# Substitutions in a nanobody against a DUF4890 domain-containing protein

The target is a DUF4890 domain-containing protein from Flavobacterium sp.

Target sequence: MKNSTLFIMVFLATVSTGFAQKATSDQQALALTEKMQTQIKFNDDTKAKVYAINLDFIVKTQQLRDSDAGKAQKFKSLKSYDDKRATELKKVLTPSEYKLFETFREENREEMKQRYKDRKNE

Starting nanobody, numbered sequentially along the chain: QVQLVESGGGLVQAGGSLRLSCAASGFISSIHMAWWYRQAPGKEREWVAAIPWRLPVTWYADSVKGRFTISRDNAKNTVYLQMNSLKPEDTAVYYCNVFALNRGGVLGNYWGQGTQVTVSA

The predicted pose of the binder on its target:
Amino acid sequence: MKNSTLFIMVFLATVSTGFAQKATSDQQALALTEKMQTQIKFNDDTKAKVYAINLDFIVKTQQLRDSDAGKAQKFKSLKSYDDKRATELKKVLTPSEYKLFETFREENREEMKQRYKDRKNE
Amino acid sequence: QVQLVESGGGLVQAGGSLRLSCAASGFISSIHMAWWYRQAPGKEREWVAAIPWRLPVTWYADSVKGRFTISRDNAKNTVYLQMNSLKPEDTAVYYCNVFALNRGGVLGNYWGQGTQVTVSA
Repeated sequence: MKNSTLFIMVFLATVSTGFAQKATSDQQALALTEKMQTQIKFNDDTKAKVYAINLDFIVKTQQLRDSDAGKAQKFKSLKSYDDKRATELKKVLTPSEYKLFETFREENREEMKQRYKDRKNE
Repeated sequence: QVQLVESGGGLVQAGGSLRLSCAASGFISSIHMAWWYRQAPGKEREWVAAIPWRLPVTWYADSVKGRFTISRDNAKNTVYLQMNSLKPEDTAVYYCNVFALNRGGVLGNYWGQGTQVTVSA
């Protein structure tokens, strides 16, 4: 529970910082999708579907960050968007591809927690 | 609110061509992506082609690669589907779908009503 809260707070900040600097949401979604394709090795037909799912997530997450919603509502909404992204990916990825996605998703959560911890100690 | 109007469907012989248009109007602030889908009788809706609004890339289902071309005119908020070398199995209702922000700040996927394409042998 506490780790999930920290992850979501850091994920919101990191996604916005990394993506907002130079890239449109479309470019960010493409870059994320290409990174996932390198990690998971899905084909180009699947790539188009993954791109659409990632774009929906990125645009909604950016809109959430910029909204007037309170912290608790932002946490609830981000969790909902992340869960929906995983659900939609499960529909378009094979079982083995989805297992790889979940593996990288967990590693990404741990990386984001460590980055937040490192920034806080600076 | 956001309105999508498909046009260009009809009856065509196998080997023929049709060009579909989908014009988005109403309270649109920005379009992010557009798709064409199709649904044949008794089947689930299936994806056909996709185009991001601000990237020079296009994607196609394997069944239509080399025969269909998706394109866009950003100034007219319009997406097109050029369908060549049509086959009877392309017979379906074709739908456009856009992922867009309306002027009220609501982000969503908007669907047209569909246009019938019938390909006779």

All structures and binding effects here are model predictions, and experiments might show something different.

## L55R and G105Y

The first mutant pairs L55R in CDR2 with G105Y in CDR3, and it ranks far worse than the starting design. Binder L55 originally rests against target D26, L30 and Y51, while the G105 backbone hydrogen-bonds to target Q63. The model cannot place the mutant reliably, and either substitution could be responsible.

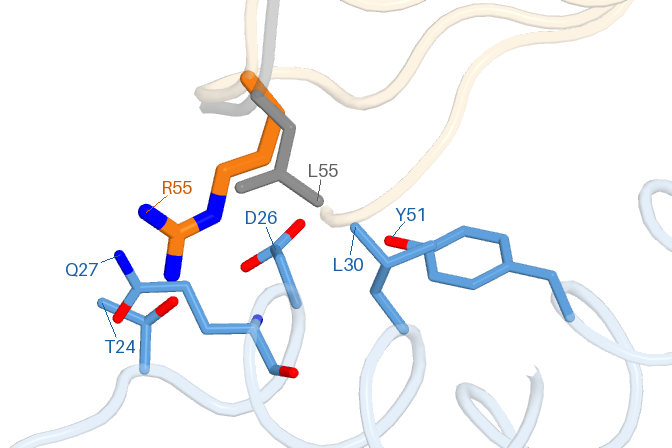
L55R, overlaid on the earlier complex near target D26, L30 and Y51, with the old side chain gray, the new one orange and target residues blue. Only one of the repeated predictions is pictured each time, with dashes for its possible hydrogen bonds; the text counts only contacts that most of the models share.

## P52A and L55A

With P52A and L55A in CDR2, the nanobody is far less likely to bind, by the model. Both original residues touch target Y51. Two alanines probably leave too little surface to cover that ring, though no dependable complex emerges to confirm this.

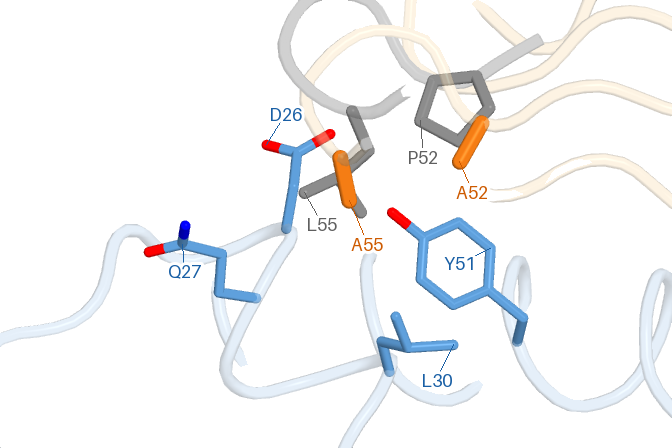
P52A and L55A beside target D26, Q27, L30 and Y51.

## L55I and W59R

Combining L55I and W59R in CDR2 also ranks far worse. Binder W59 lies against target L30, A48 and Y51, a largely nonpolar patch that may suit a charged arginine poorly. The mutant's placement is uncertain, and the isoleucine's share of the loss is unknown.

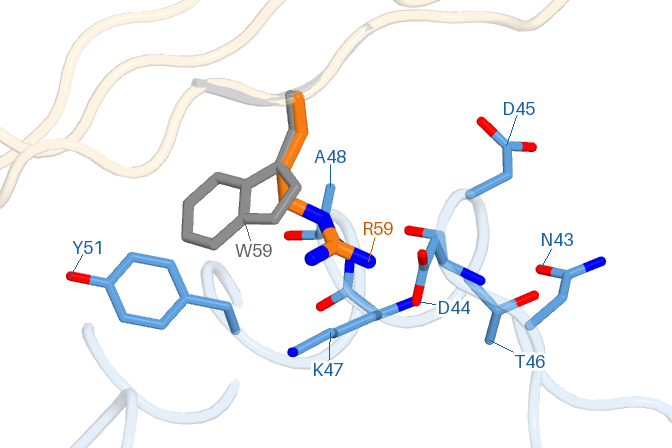
W59R, overlaid on the earlier complex near target K47, A48 and Y51.

## L55H

L55H alone makes binding far less likely, by the model, which finds no convincing way to seat the mutant. The flat, polar histidine presumably cannot reproduce leucine's fit against target L30 and Y51.

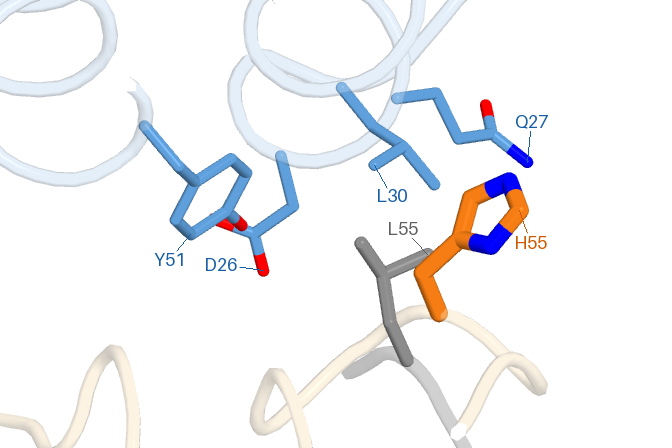
L55H next to target D26, Q27, L30 and Y51.

## W59M

The single substitution W59M ranks far worse, again without a trustworthy complex. Methionine is hydrophobic but slim and flexible, which suggests that target L30, A48 and Y51 favor a broad ring. The starting nanobody remains the best design so far.

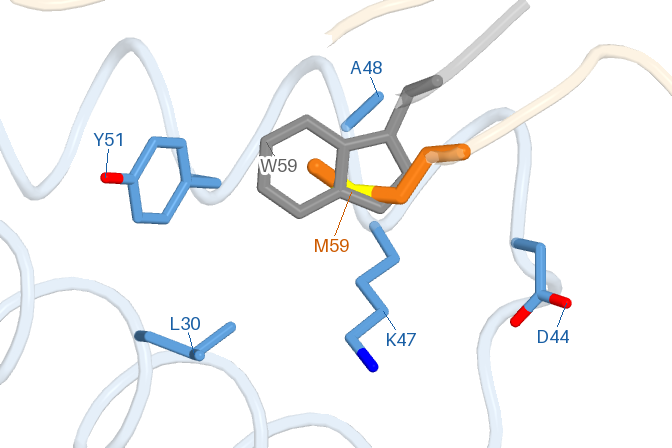
W59M among target L30, K47, A48 and Y51.

## F99I and L101Q

In CDR3, F99I with L101Q ranks about the same and is not kept. Binder F99 touches target L55, D56 and V59, whereas I99 meets target A52. Binder position 101 trades a glancing contact with target Q63 for a hydrogen bond to D56. The nanobody shifts, parting its W47 from target A48 and its W59 from target L30, so gains and losses may cancel.

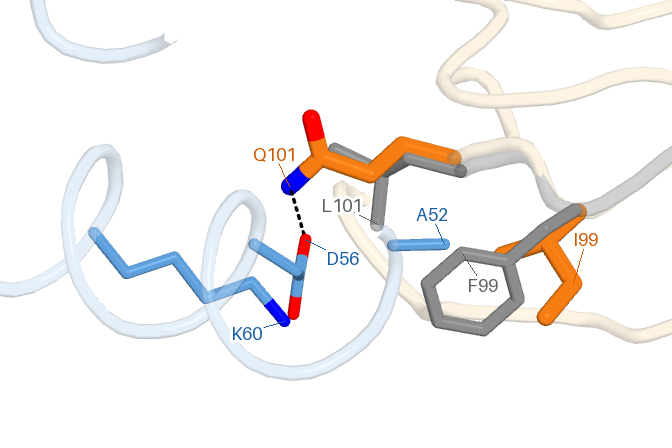
F99I and L101Q near target A52, D56 and K60, with the old binder overlaid on the new complex.

## R54G

R54G in CDR2 leaves the ranking essentially unchanged and is set aside. A salt bridge to target D26 gives way to a backbone hydrogen bond with the same residue, and binder W59 loses touch with target L30. The salt bridge seems dispensable.

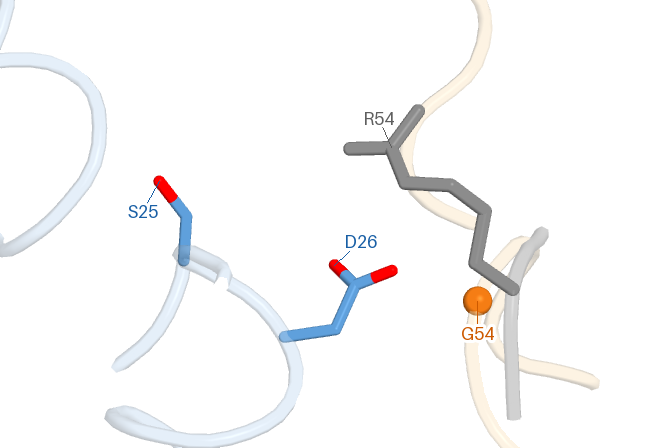
R54G beside target S25 and D26.

## F99R and L107F

The CDR3 mutant carrying F99R and L107F ranks far better and becomes the best design so far. Where F99 lay against target D56, R99 forms a salt bridge with it. Binder position 107 moves from target V59 and K60 to D56 and V59. Giving the acidic D56 a positive partner plausibly helps, but the two substitutions cannot be credited separately.

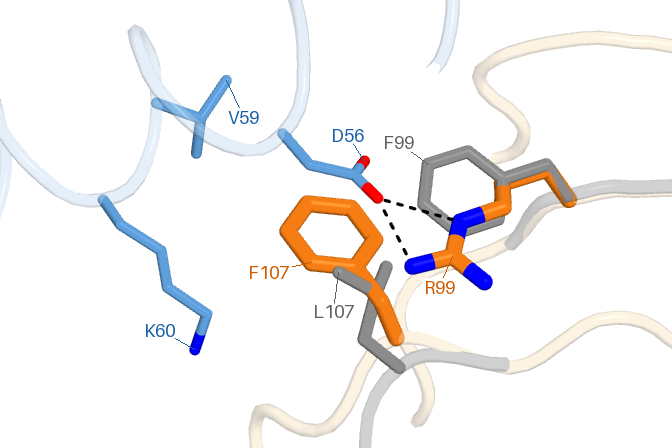
F99R and L107F near target D56, V59 and K60, with the old binder overlaid on the new complex.

## L55I and W59F

Adding L55I and W59F in CDR2 makes the design less likely to bind, by the model, so neither stays. I55 lacks leucine's current contact with target Q27, and F59 lacks tryptophan's contact with target L30. Binder M33 and L101 pick up target A52 and V59, respectively, yet even similar side chains appear to fit the CDR2 patch less fully.

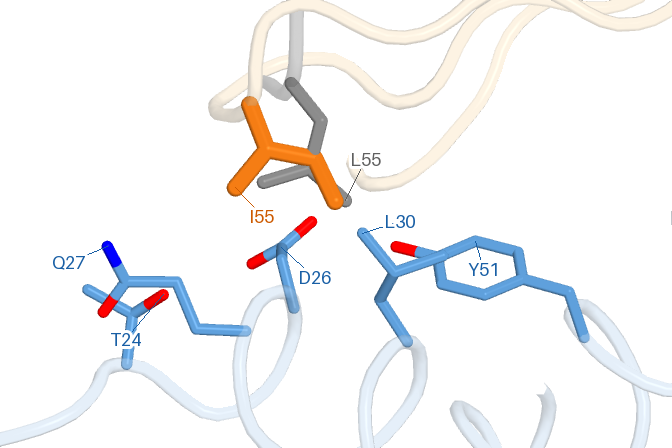
L55I among target D26, Q27, L30 and Y51.

## G108E

G108E in CDR3 ranks better and is carried forward. Neither glycine nor glutamate keeps a consistent contact with the target. Elsewhere, binder H32 gains a hydrogen bond to target D56 and M33 meets target A52, while F107 leaves target V59. The benefit may be indirect, perhaps through loop shape, but the contacts do not establish a cause.

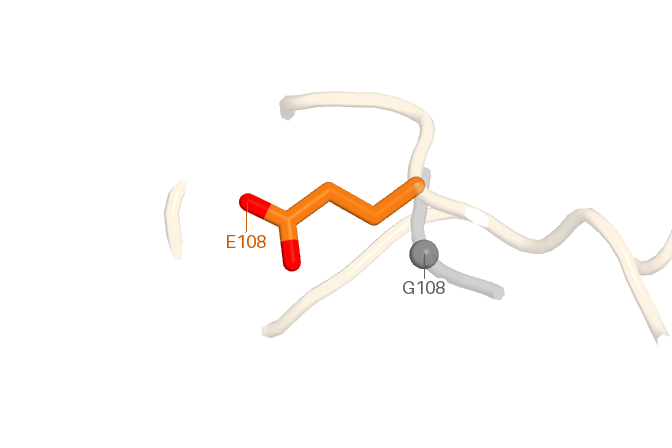
G108E, with no target residue close enough to be drawn.

## R99S

By the model, R99S leaves the nanobody far less likely to bind, and arginine stays. R99 now forms salt bridges with target D56 and E88, whereas the short serine makes no lasting contact. Binder H32 also loses its hydrogen bond to target D56 and its contact with V59, suggesting that position 99 supports neighboring interactions.

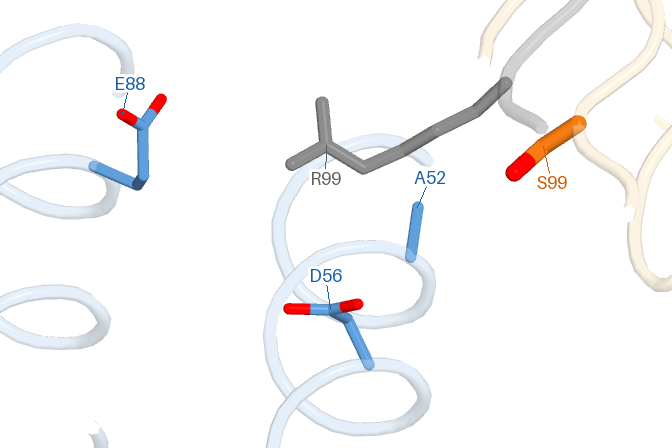
R99S near target A52, D56 and E88.

## H32F and M33V

The CDR1 pair H32F and M33V ranks worse and is dropped. F32 still touches target L55 and V59 but cannot supply histidine's hydrogen bond to D56. V33 keeps target Y51 while giving up A48 and A52. The binder's G105 backbone also loses a hydrogen bond to target K60. New contacts from binder W47 and F107 apparently do not compensate.

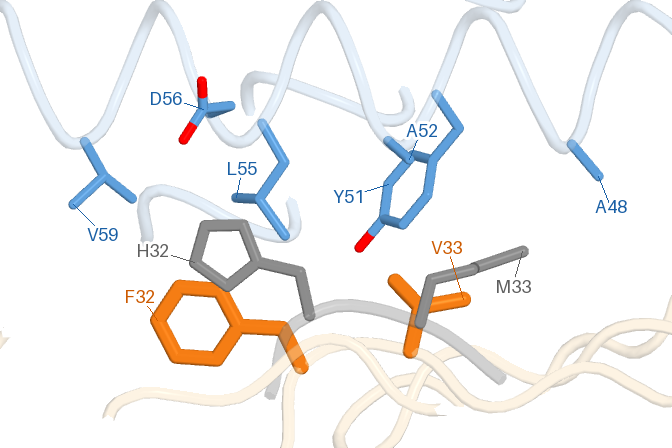
H32F and M33V facing target A48, Y51, A52, L55, D56 and V59.

## M33V and V106E

Paired with V106E in CDR3, M33V ranks better, and both substitutions join the best design so far. V106 only grazes target K84, whereas E106 forms a salt bridge with it. V33 retains target Y51 and A52, losing A48. The new charge pair is a likely contributor, although valine's own effect remains unresolved.

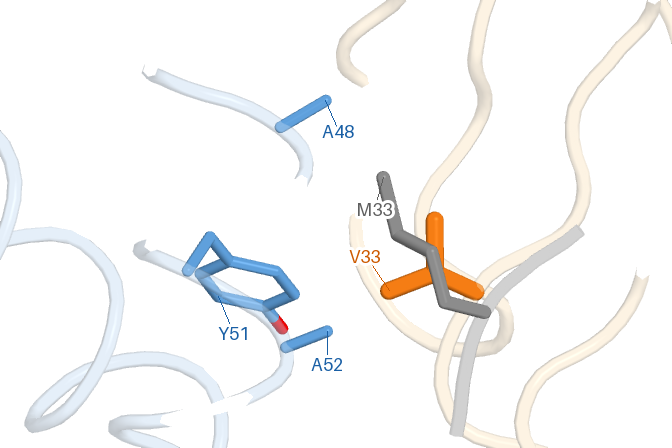
M33V beside target A48, Y51 and A52.

## P52D and F107H

Introducing P52D in CDR2 and F107H in CDR3 gives a mutant that ranks far worse. D52 hydrogen-bonds to target Y51 but brings its negative charge close to target D26, and binder L55 comes away from target L30 and Y51. H107 keeps phenylalanine's partners, target D56 and K60. Repulsion and disturbed CDR2 packing probably outweigh a new salt bridge from binder K65 to target D44.

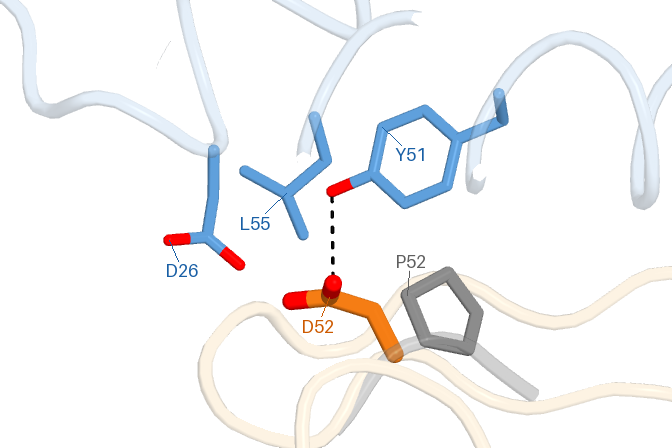
P52D near target D26, Y51 and L55.

## R99W and F107L

With R99W and F107L, binding is about as likely as before, by the model, and the pair is not adopted. W99 exchanges arginine's salt bridges for contacts with target K49, A52 and I53, while L107 keeps target D56 but not K60. Binder H32 loses its hydrogen bond too. The large ring may repay these losses through packing.

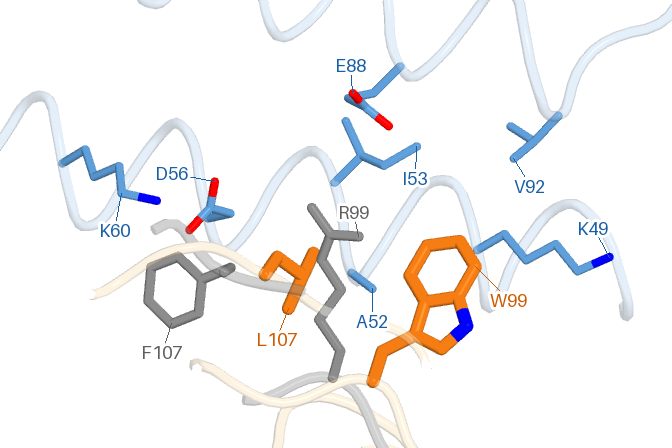
R99W and F107L among target K49, A52, I53, D56, K60 and E88.

## G105L and F107Y

G105L and F107Y in CDR3 rank about level with the best design so far, which stands. L105 merely brushes target K60, where glycine made a backbone hydrogen bond, and Y107 retains only target D56. These K60 contacts seem to matter little.

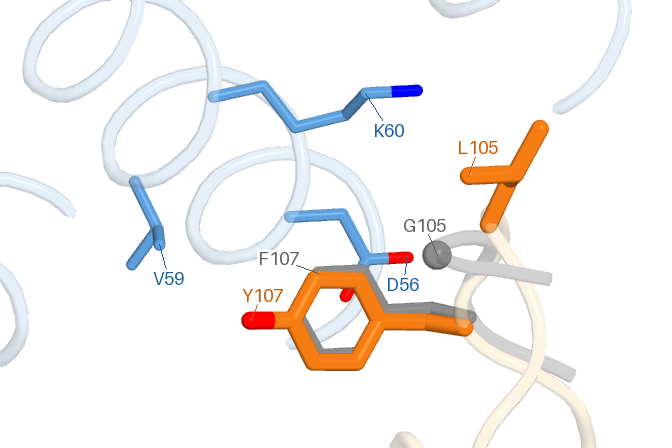
G105L and F107Y beside target D56, V59 and K60.

## What this target wants from a binder

The overall best design carries M33V, F99R, V106E, L107F and G108E, and it ranks far better than the start.

Final sequence: QVQLVESGGGLVQAGGSLRLSCAASGFISSIHVAWWYRQAPGKEREWVAAIPWRLPVTWYADSVKGRFTISRDNAKNTVYLQMNSLKPEDTAVYYCNVRALNRGGEFENYWGQGTQVTVSA

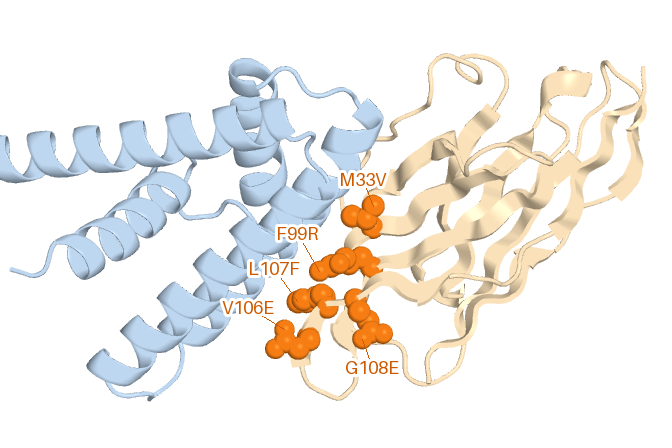
The whole final complex, with the target pale blue, the binder pale orange and side chains that differ from the start as orange spheres.

The predictions favor keeping a close nonpolar fit around target L30 and Y51, with leucine at binder position 55 and tryptophan at 59. Every mutant that alters either ranks worse. Proline at 52 also looks worth keeping, though it is never changed alone, while position 54 tolerates glycine.

Around target D56, they favor complementary polar groups on the binder: H32 for a hydrogen bond and R99 for salt bridges to D56 and E88, with F107 lying alongside. Tryptophan at 99, paired with leucine at 107, ranks comparably, so charge is not the only option. Glutamate is favored at binder position 108, apparently indirectly, and at 106 opposite target K84, at least together with V33.

The predictions argue against polar or smaller replacements at binder positions 55 and 59, against serine at 99, and probably against an acidic residue at 52, next to target D26.